# Substitutions in an antibody Fv directed at a Pararhodobacter protein phosphatase

The antibody Fv covered a surface of the Pararhodobacter protein phosphatase formed by a helix and its neighboring strands and loops, where charged side chains lay among small hydrophobic ones. All structures were predicted, and every statement about binding was derived from their computed interfaces rather than from measurement.

Target sequence: MTFSISSLALRGGTLALCPLPVTPVERAAVAAFAPDLVVSMTRLDEMTALEAGDLPDWLRGQGIGWRHFPVADYDVPPDDADWTGLAQAVFAVLDRAGTVIVHCRGGLGRSGMLALRLMIDSGEEPDAALTRLRAARPGAVETDAQVAWARRGLSPA

Starting Fv: VH: QVQLVQSGAEVKKPGASVKVSCKASGYNSTKKWMEWVRQAPRQGLEWMGEILSKKDIIRLNQKFKDRVTMTRDTSTSTVYMELSSLRSEDTAVYYCARFTLPSPGAYWGQGTLVTVSS VL: DIVMTQTPLSLSVTPGQPASISCRSSQSLLEYYGDLFLYWYLHKPGQPPQLLIYEVSKRASGVPDRFSGSGSGTDFTLKISRVEAEDVGVYYCMQMAKYPFTFGGGTKVEIK

In silico complex, binder last:
């Protein structure tokens, strides 16, 4: 499995996706990318099982912000997840021309879903957004339920 | 490893201008915001504005908009703040700093004292 | 502009005793980007300001655990559980929720 960071422009900043960075080489790639904020979508027990439970502390030591938005593999956020709070934190960074990495285990399903939702909430047409996302990271967004969750982004109440 | 080194102290007369430099090392320094913050004697800290060198984006506190010019030299990772039409109340220590989210102000320059006196 | 008001203006503290500093914003910080953009700094004479607390309650690297931050909306607090001689200086809160970024007026902490 090759670790890679894929990125796209959003809201004047950079939105990027990658797998869970576990090894020193992978983490060096994250540090060289110089994100302001990393959003982890892996569950905490999942990260511990993959020997990456120290990721939040490692990011803090690098001066990189961290947010946790846990979602079970191949799933969507639960109804009580604080999407509004997460999106506000991400948009604050992007609106200041900053860089946000979103990751899950493989950097495709859960993180693709979140990236798609952020693009749609920013006003991008959903089909065009998914096409642009998949051009940047082939295979992004792995399930129909994940696509459906992301598409909620433009639905006024 | 991140260091912000500012130019030395200045003494100026009212009506003159002063240009303070801030040289950054490490960490993709042109991709990060640089702030200017000042503190007059017996006063609090006051944010003056910021520059993002890579994209040449400048945001100024409206209070200073007509008197402050911010420029950069990306080849030397240096930013400059120029304050014109100096008044005695502009006597202050001027700091550069990184207000990069989420932990703004983890890195500050050493400060540059500017004294405006007749 | 969002005005940040600190109380008290000064504290004289017996070493080892607690200190508490209040910071109030003229507008709710929740209205902009939640409570993420409230910060605390210590400014010692002859040194640049030092970041103590970011995102309301998170300690910056190297900051002892006797420092803690809390609050929400318009009301925020910095606490020092046991003041030490090295804690002397002027404490500032600052917001980055809305331009221009603004600091509180400062709270001077001294040892009795």
């Amino acid at each position: 499995m090759t670790f890679s960071i894929s990125s796209l422009a959003l809201r004047g900043g950079t939105l990027a996706l990658c797998p869970l960075p576990v090894t020193p080489v992978e983490r060096a790639a994250v540090a060289a990318f110089a994100p302001d904020l990393v959003v982890s979508m892996t569950r905490l027990d999942e990260m511990t099982a993959l020997e990456a439970g120290d990721l939040p502390d490692w990011l803090r030591g690098q001066g990189i912000g961290w947010r946790h938005f846990p979602v079970a593999d191949y799933d969507v956020p639960p109804d009580d997840a604080d999407w509004t709070g997460l999106a506000q934190a991400v948009f604050a960074v992007l609106d200041r021309a900053g860089t946000v990495i979103v990751h899950c285990r493989g950097g495709l399903g859960r993180s693709g879903m979140l990236a798609l939702r952020l693009m749609i909430d920013s006003g991008e047409e959903p089909d065009a957004a998914l096409t642009r996302l998949r051009a940047a990271r082939p295979g992004a967004v792995e399930t129909d339920a994940q696509v459906a969750w992301a598409r909620r982004g433009l639905s006024p109440a | 490893q991140v260091q912000l080194v500012q130019s030395g102290a200045e003494v100026k007369k009212p009506g003159a201008s002063v240009k303070v430099s801030c040289k950054a090392s490490g960490y993709n320094s042109t991709k990060k915001w640089m702030e200017w913050v000042r503190q007059a004697p017996r006063q609090g800290l006051e944010w003056m504005g910021e520059i993002l060198s890579k994209k040449d984006i400048i945001r100024l506190n409206q209070k200073f908009k007509d008197r402050v010019t911010m420029t950069r030299d990306t080849s030397t990772s240096t930013v400059y703040m120029e304050l014109s039409s100096l008044r005695s109340e502009d006597t202050a220590v001027y700091y550069c700093a990184r207000f990069t989210l989420p932990s703004p102000g983890a890195y500050w320059g050493q400060g540059t004292l500017v004294t405006v006196s007749s | 502009d969002i005005v940040m008001t600190q109380t008290p203006l000064s504290l004289s503290v017996t070493p080892g005793q607690p200190a508490s500093i209040s910071c109030r914003s003229s507008q709710s910080l929740l209205e902009y980007y939640g409570d993420l953009f409230l910060y605390w700094y210590l400014h010692k004479p002859g040194q640049p300001p030092q970041l103590l607390i970011y995102e309301v309650s998170k300690r910056a690297s190297g900051v002892p655990d006797r420092f803690s931050g809390s609050g929400s909306g318009t009301d925020f607090t910095l606490k020092i559980s046991r003041v030490e001689a090295e804690d002397v200086g002027v404490y500032y809160c600052m917001q980055m929720a809305k331009y221009p970024f603004t600091f509180g007026g400062g709270t001077k902490v001294e040892i009795k």

Residues were numbered sequentially along each chain. Initially, both antibody chains surrounded target Arg96, while light-chain CDR1 lay against the helix bearing target Ala89, Ala92 and Asp95. Each design was made from, and compared with, the best so far, termed the template.

Design 1. Light-chain Glu55Asp and Tyr99Arg gave a large predicted loss. In the template, light-chain Glu55 formed a salt bridge with target Arg67, and light-chain Tyr99 hydrogen-bonded to target Arg96. The variant could not be placed reliably. A shorter acid may have reached its partner poorly, or the new arginine may have repelled the target's.

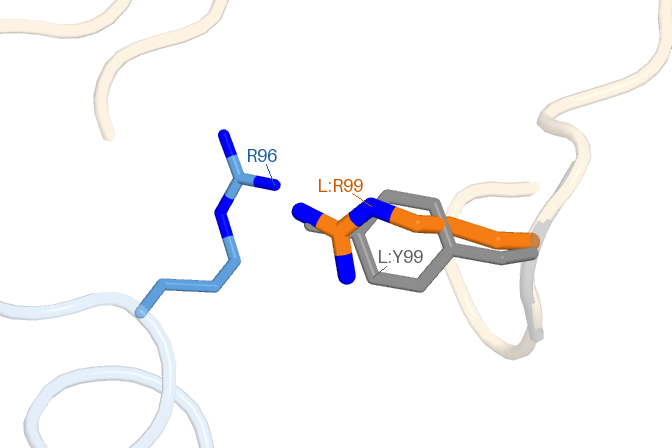
Light-chain Tyr99Arg is overlaid on the template's pose near target Arg96, with the old side chain gray, the new one orange and the target blue. Only one of the repeated predictions is pictured each time, with dashes for its possible hydrogen bonds; only those that persist from model to model count as bonds in the text.

Design 2. With heavy-chain Ser103Lys and light-chain Tyr33Phe, predicted affinity fell sharply. The serine had made no consistent contact, whereas the tyrosine had rested against target Phe91 and Ala92 and hydrogen-bonded to Asp95. No dependable complex emerged, so the cost could have come from the missing tyrosine hydroxyl, the added charge or both.

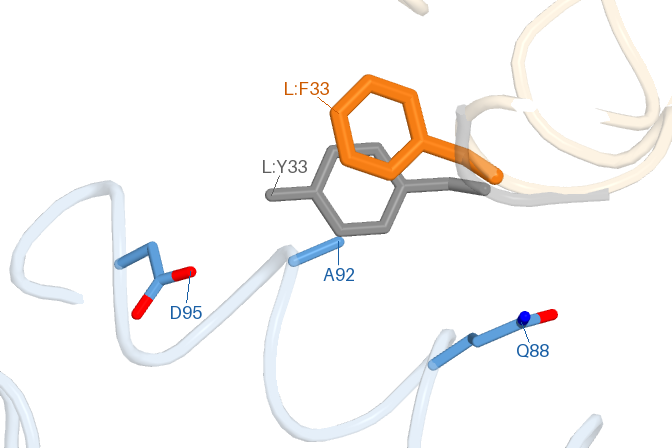
Light-chain Tyr33Phe is overlaid on the template's pose beside target Gln88, Ala92 and Asp95.

Design 3. Heavy-chain Gly105Val and light-chain Phe37Leu produced a large predicted gain, and both entered the template. The valine grazed target Arg60, and the leucine touched target Ala92 more lightly than phenylalanine had. Heavy-chain Leu101 moved its packing from target Ala92 and Val93 to Arg96, heavy-chain Pro102 met target Leu37, and heavy-chain Lys32 lost its salt bridge to target Asp36. Heavy-chain CDR3 may have settled differently, but these contacts did not readily explain so large an effect.

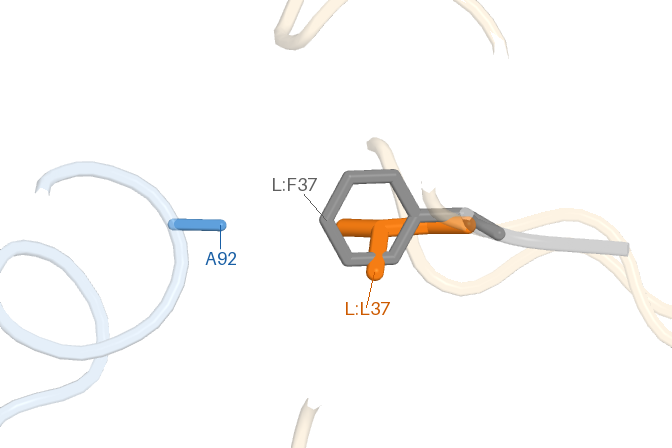
Light-chain Phe37Leu is shown with target Ala92.

Design 4. Heavy-chain Lys31Ala and Leu52Met left predicted binding about the same and were not retained. Alanine gave up the lysine's hydrogen bond to the target Ala32 backbone and most of its contact with Ala34. Methionine lay more closely against target Ala97 than leucine had, which may have compensated.

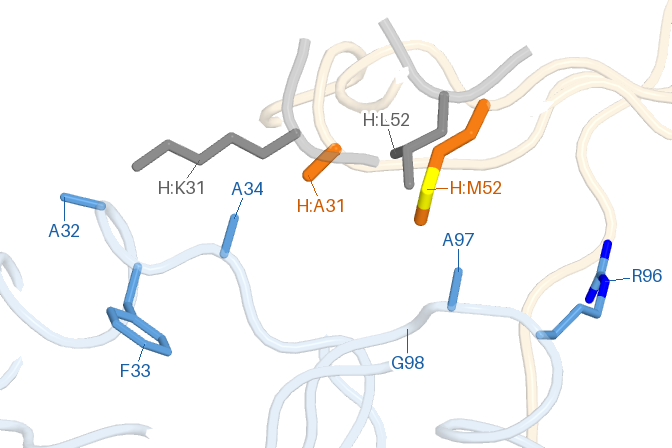
Heavy-chain Lys31Ala and Leu52Met appear with target Ala32 to Ala34 and Arg96 to Gly98.

Design 5. Heavy-chain Thr100Pro and Ser103Val were predicted to improve binding and were carried forward. Proline lost the threonine's marginal contact with target Gly63, while valine packed against target Ile64, where serine had only brushed Gly65. Heavy-chain Trp33 also gained contact with target Asp36 and Gly98. Added hydrophobic packing and a stiffer loop were both plausible causes.

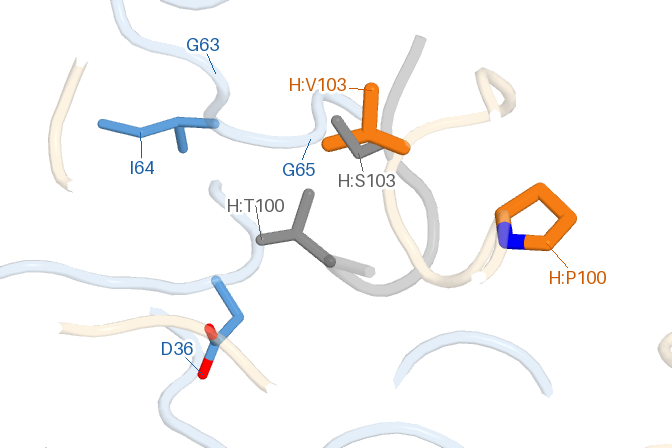
Heavy-chain Ser103Val and Thr100Pro are shown with target Asp36, Gly63, Ile64 and Gly65.

Design 6. Heavy-chain Glu50Pro was computed to be strongly unfavorable. The glutamate had formed a salt bridge with target Arg96, and the variant had no trustworthy pose. This single substitution suggested that the charge pair mattered, although proline may also have distorted the local backbone.

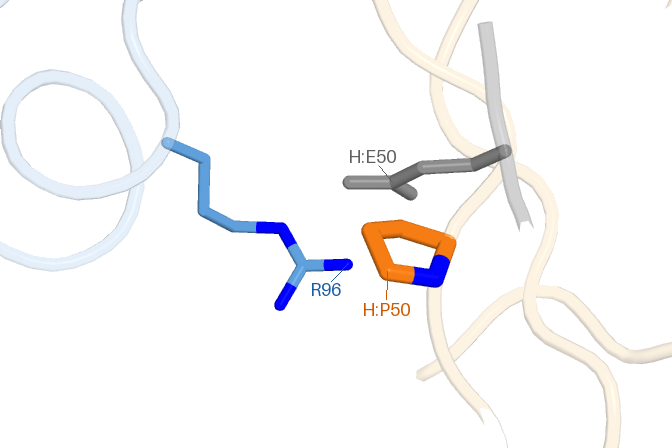
Heavy-chain Glu50Pro is shown with target Arg96.

Design 7. Heavy-chain Lys55Tyr with light-chain Met96Pro made the Fv much less likely to bind, by the model. The lysine had hydrogen-bonded to target Thr14 and the Ala97 backbone, and the methionine had lightly touched target Arg96. The new binding geometry was uncertain. A rigid ring may have failed to replace the flexible donor, or proline may have disturbed light-chain CDR3.

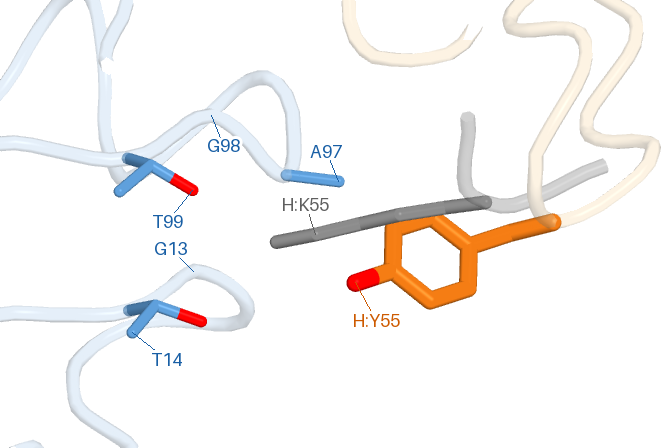
Heavy-chain Lys55Tyr appears among target Gly13, Thr14 and Ala97 to Thr99.

Design 8. Heavy-chain Leu101Lys and light-chain Leu37His were predicted to impair binding severely. Both leucines had made glancing contact with target Ala92. Lysine packed there and formed a backbone hydrogen bond to target Arg96, but histidine found no stable partner. The Fv shifted, losing heavy-chain contacts with target Ala34, Gln62 and Gly63, possibly because polar groups suited this nonpolar patch poorly.

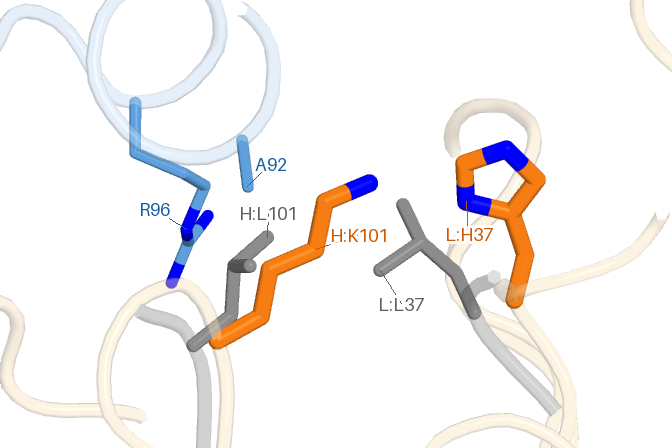
Heavy-chain Leu101Lys and light-chain Leu37His are shown near target Ala92 and Arg96, with the template overlaid on the new pose.

Design 9. Heavy-chain Lys54Val and light-chain Gly34His led to a large predicted loss. Valine lacked the lysine's hydrogen bonds to the backbone of target Phe33 and Ala34. Histidine bonded to target Asp95, whereas glycine had just reached Gln88. The pose changed, bringing light-chain Tyr33 to target Ala87 and Asp121, perhaps to accommodate the bulkier histidine.

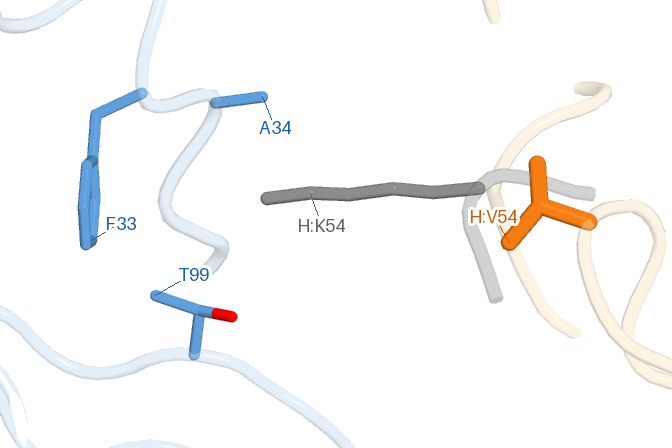
Heavy-chain Lys54Val is shown with target Phe33, Ala34 and Thr99.

Design 10. After heavy-chain Val103Arg and light-chain Leu36Ile, predicted affinity fell steeply. The valine had packed against target Ile64 and the leucine against target Ala89, and no reliable arrangement replaced theirs. As in design 2, a long cation at heavy-chain position 103 may have fitted badly, although neither design isolated it.

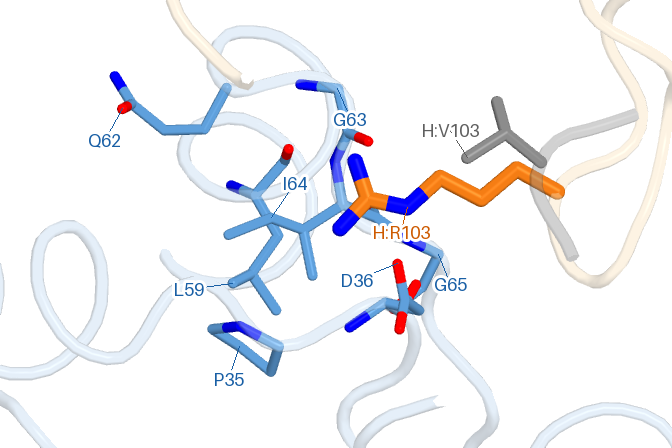
Heavy-chain Val103Arg is overlaid on the template's pose near target Asp36 and Gln62 to Gly65.

Design 11. Heavy-chain Lys54Leu and light-chain Met96Glu were computed to be roughly neutral, leaving the template unchanged. The lysine's bonds to the target backbone again disappeared, but glutamate turned the methionine's faint contact with target Arg96 into a salt bridge, and heavy-chain Lys32 paired with target Asp36. Either these gains offset the loss, or the replaced lysine had contributed little.

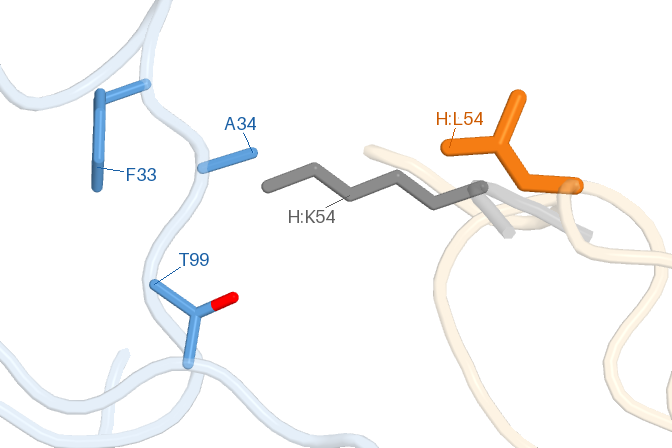
Heavy-chain Lys54Leu is shown with target Phe33, Ala34 and Thr99.

Design 12. With heavy-chain Pro102Leu, predicted affinity rose, and this design became the template. Proline had contacted target Asp36, Leu37 and Val93, whereas leucine spanned target Leu37 and Ala89, probably filling the hydrophobic space between strand and helix better. Heavy-chain Lys32 regained its salt bridge with target Asp36, and heavy-chain Asn28 hydrogen-bonded to the target Ala31 backbone.

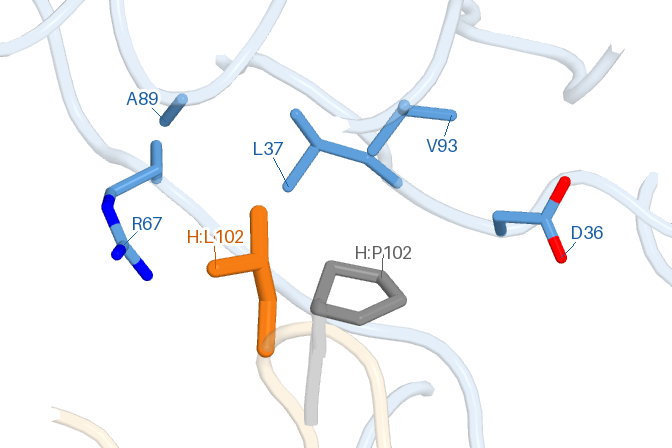
Heavy-chain Pro102Leu appears with target Asp36, Leu37, Arg67, Ala89 and Val93.

Design 13. Heavy-chain Lys31Leu and light-chain Tyr99Asn were predicted to impair binding. The lysine's hydrogen bond to the target Ala32 backbone and the tyrosine's to target Arg96 were lost, and neither replacement made lasting contact. Because design 4 had tolerated removal of this lysine, losing the tyrosine seemed the likelier cause.

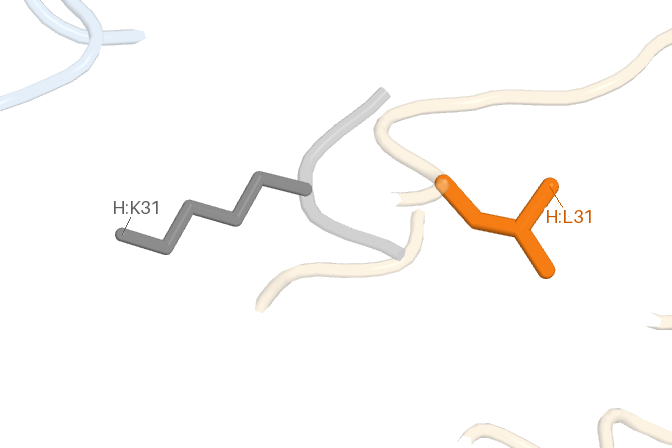
Heavy-chain Lys31Leu is shown with the template overlaid on the new pose and no target residue near enough to draw.

Design 14. Heavy-chain Leu101Tyr and light-chain Met96Tyr were computed to be unfavorable. The heavy-chain tyrosine kept the leucine's packing against target Ala92 and Val93, adding contact with Arg96 and a hydrogen bond to the Ala92 backbone. The light-chain tyrosine, like methionine, only skimmed target Arg96. These contacts did not account for the loss.

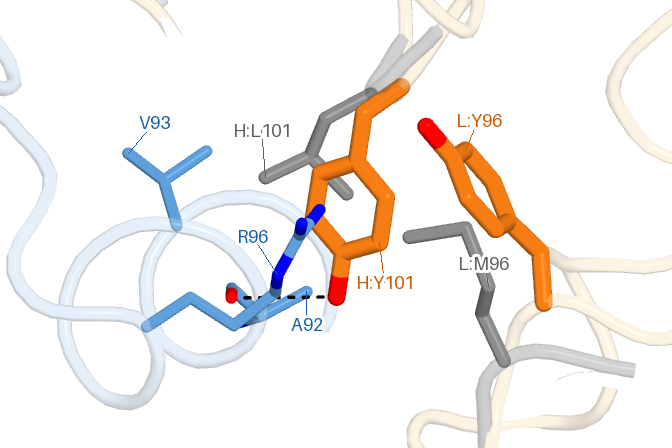
Heavy-chain Leu101Tyr and light-chain Met96Tyr are shown with target Ala92, Val93 and Arg96.

Design 12 was the best overall, with a confidently modelled interface and a large predicted gain over the starting Fv. It carried heavy-chain Thr100Pro, Pro102Leu, Ser103Val and Gly105Val, together with light-chain Phe37Leu.

Final Fv: VH: QVQLVQSGAEVKKPGASVKVSCKASGYNSTKKWMEWVRQAPRQGLEWMGEILSKKDIIRLNQKFKDRVTMTRDTSTSTVYMELSSLRSEDTAVYYCARFPLLVPVAYWGQGTLVTVSS VL: DIVMTQTPLSLSVTPGQPASISCRSSQSLLEYYGDLLLYWYLHKPGQPPQLLIYEVSKRASGVPDRFSGSGSGTDFTLKISRVEAEDVGVYYCMQMAKYPFTFGGGTKVEIK

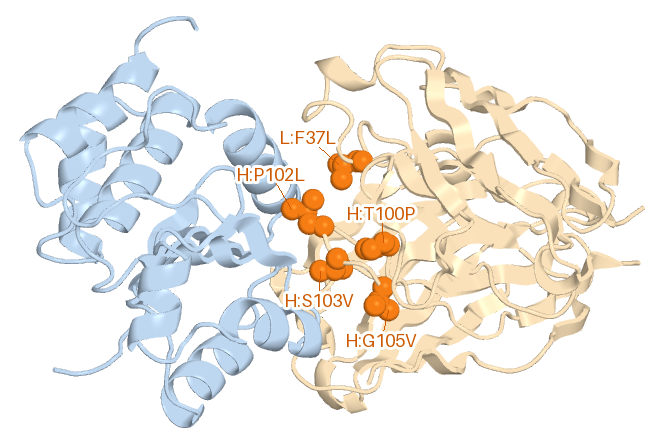
The final complex is shown with the target pale blue, the Fv pale orange and the side chains that differ from the start as orange spheres.

Overall, the predictions favored a binder that enclosed target Arg96 with acids (heavy-chain Glu35 and Glu50) and aromatics (heavy-chain Trp33, light-chain Tyr99 and Phe101). Around this center, light-chain Tyr33 supplied a hydrogen bond to target Asp95, light-chain Glu55 paired with target Arg67, heavy-chain Lys32 paired with target Asp36, and heavy-chain Lys55 bonded to the target backbone. The nonpolar patch of target Leu37, Ile64, Ala89, Ala92 and Val93 was best matched by aliphatic side chains at heavy-chain positions 101 to 103 and light-chain position 36, although only heavy-chain Leu102 had its benefit isolated. The predictions disfavored proline at heavy-chain position 50 and, on the evidence of paired substitutions, positive charge at heavy-chain positions 101 and 103 or replacement of light-chain Tyr33 and Tyr99.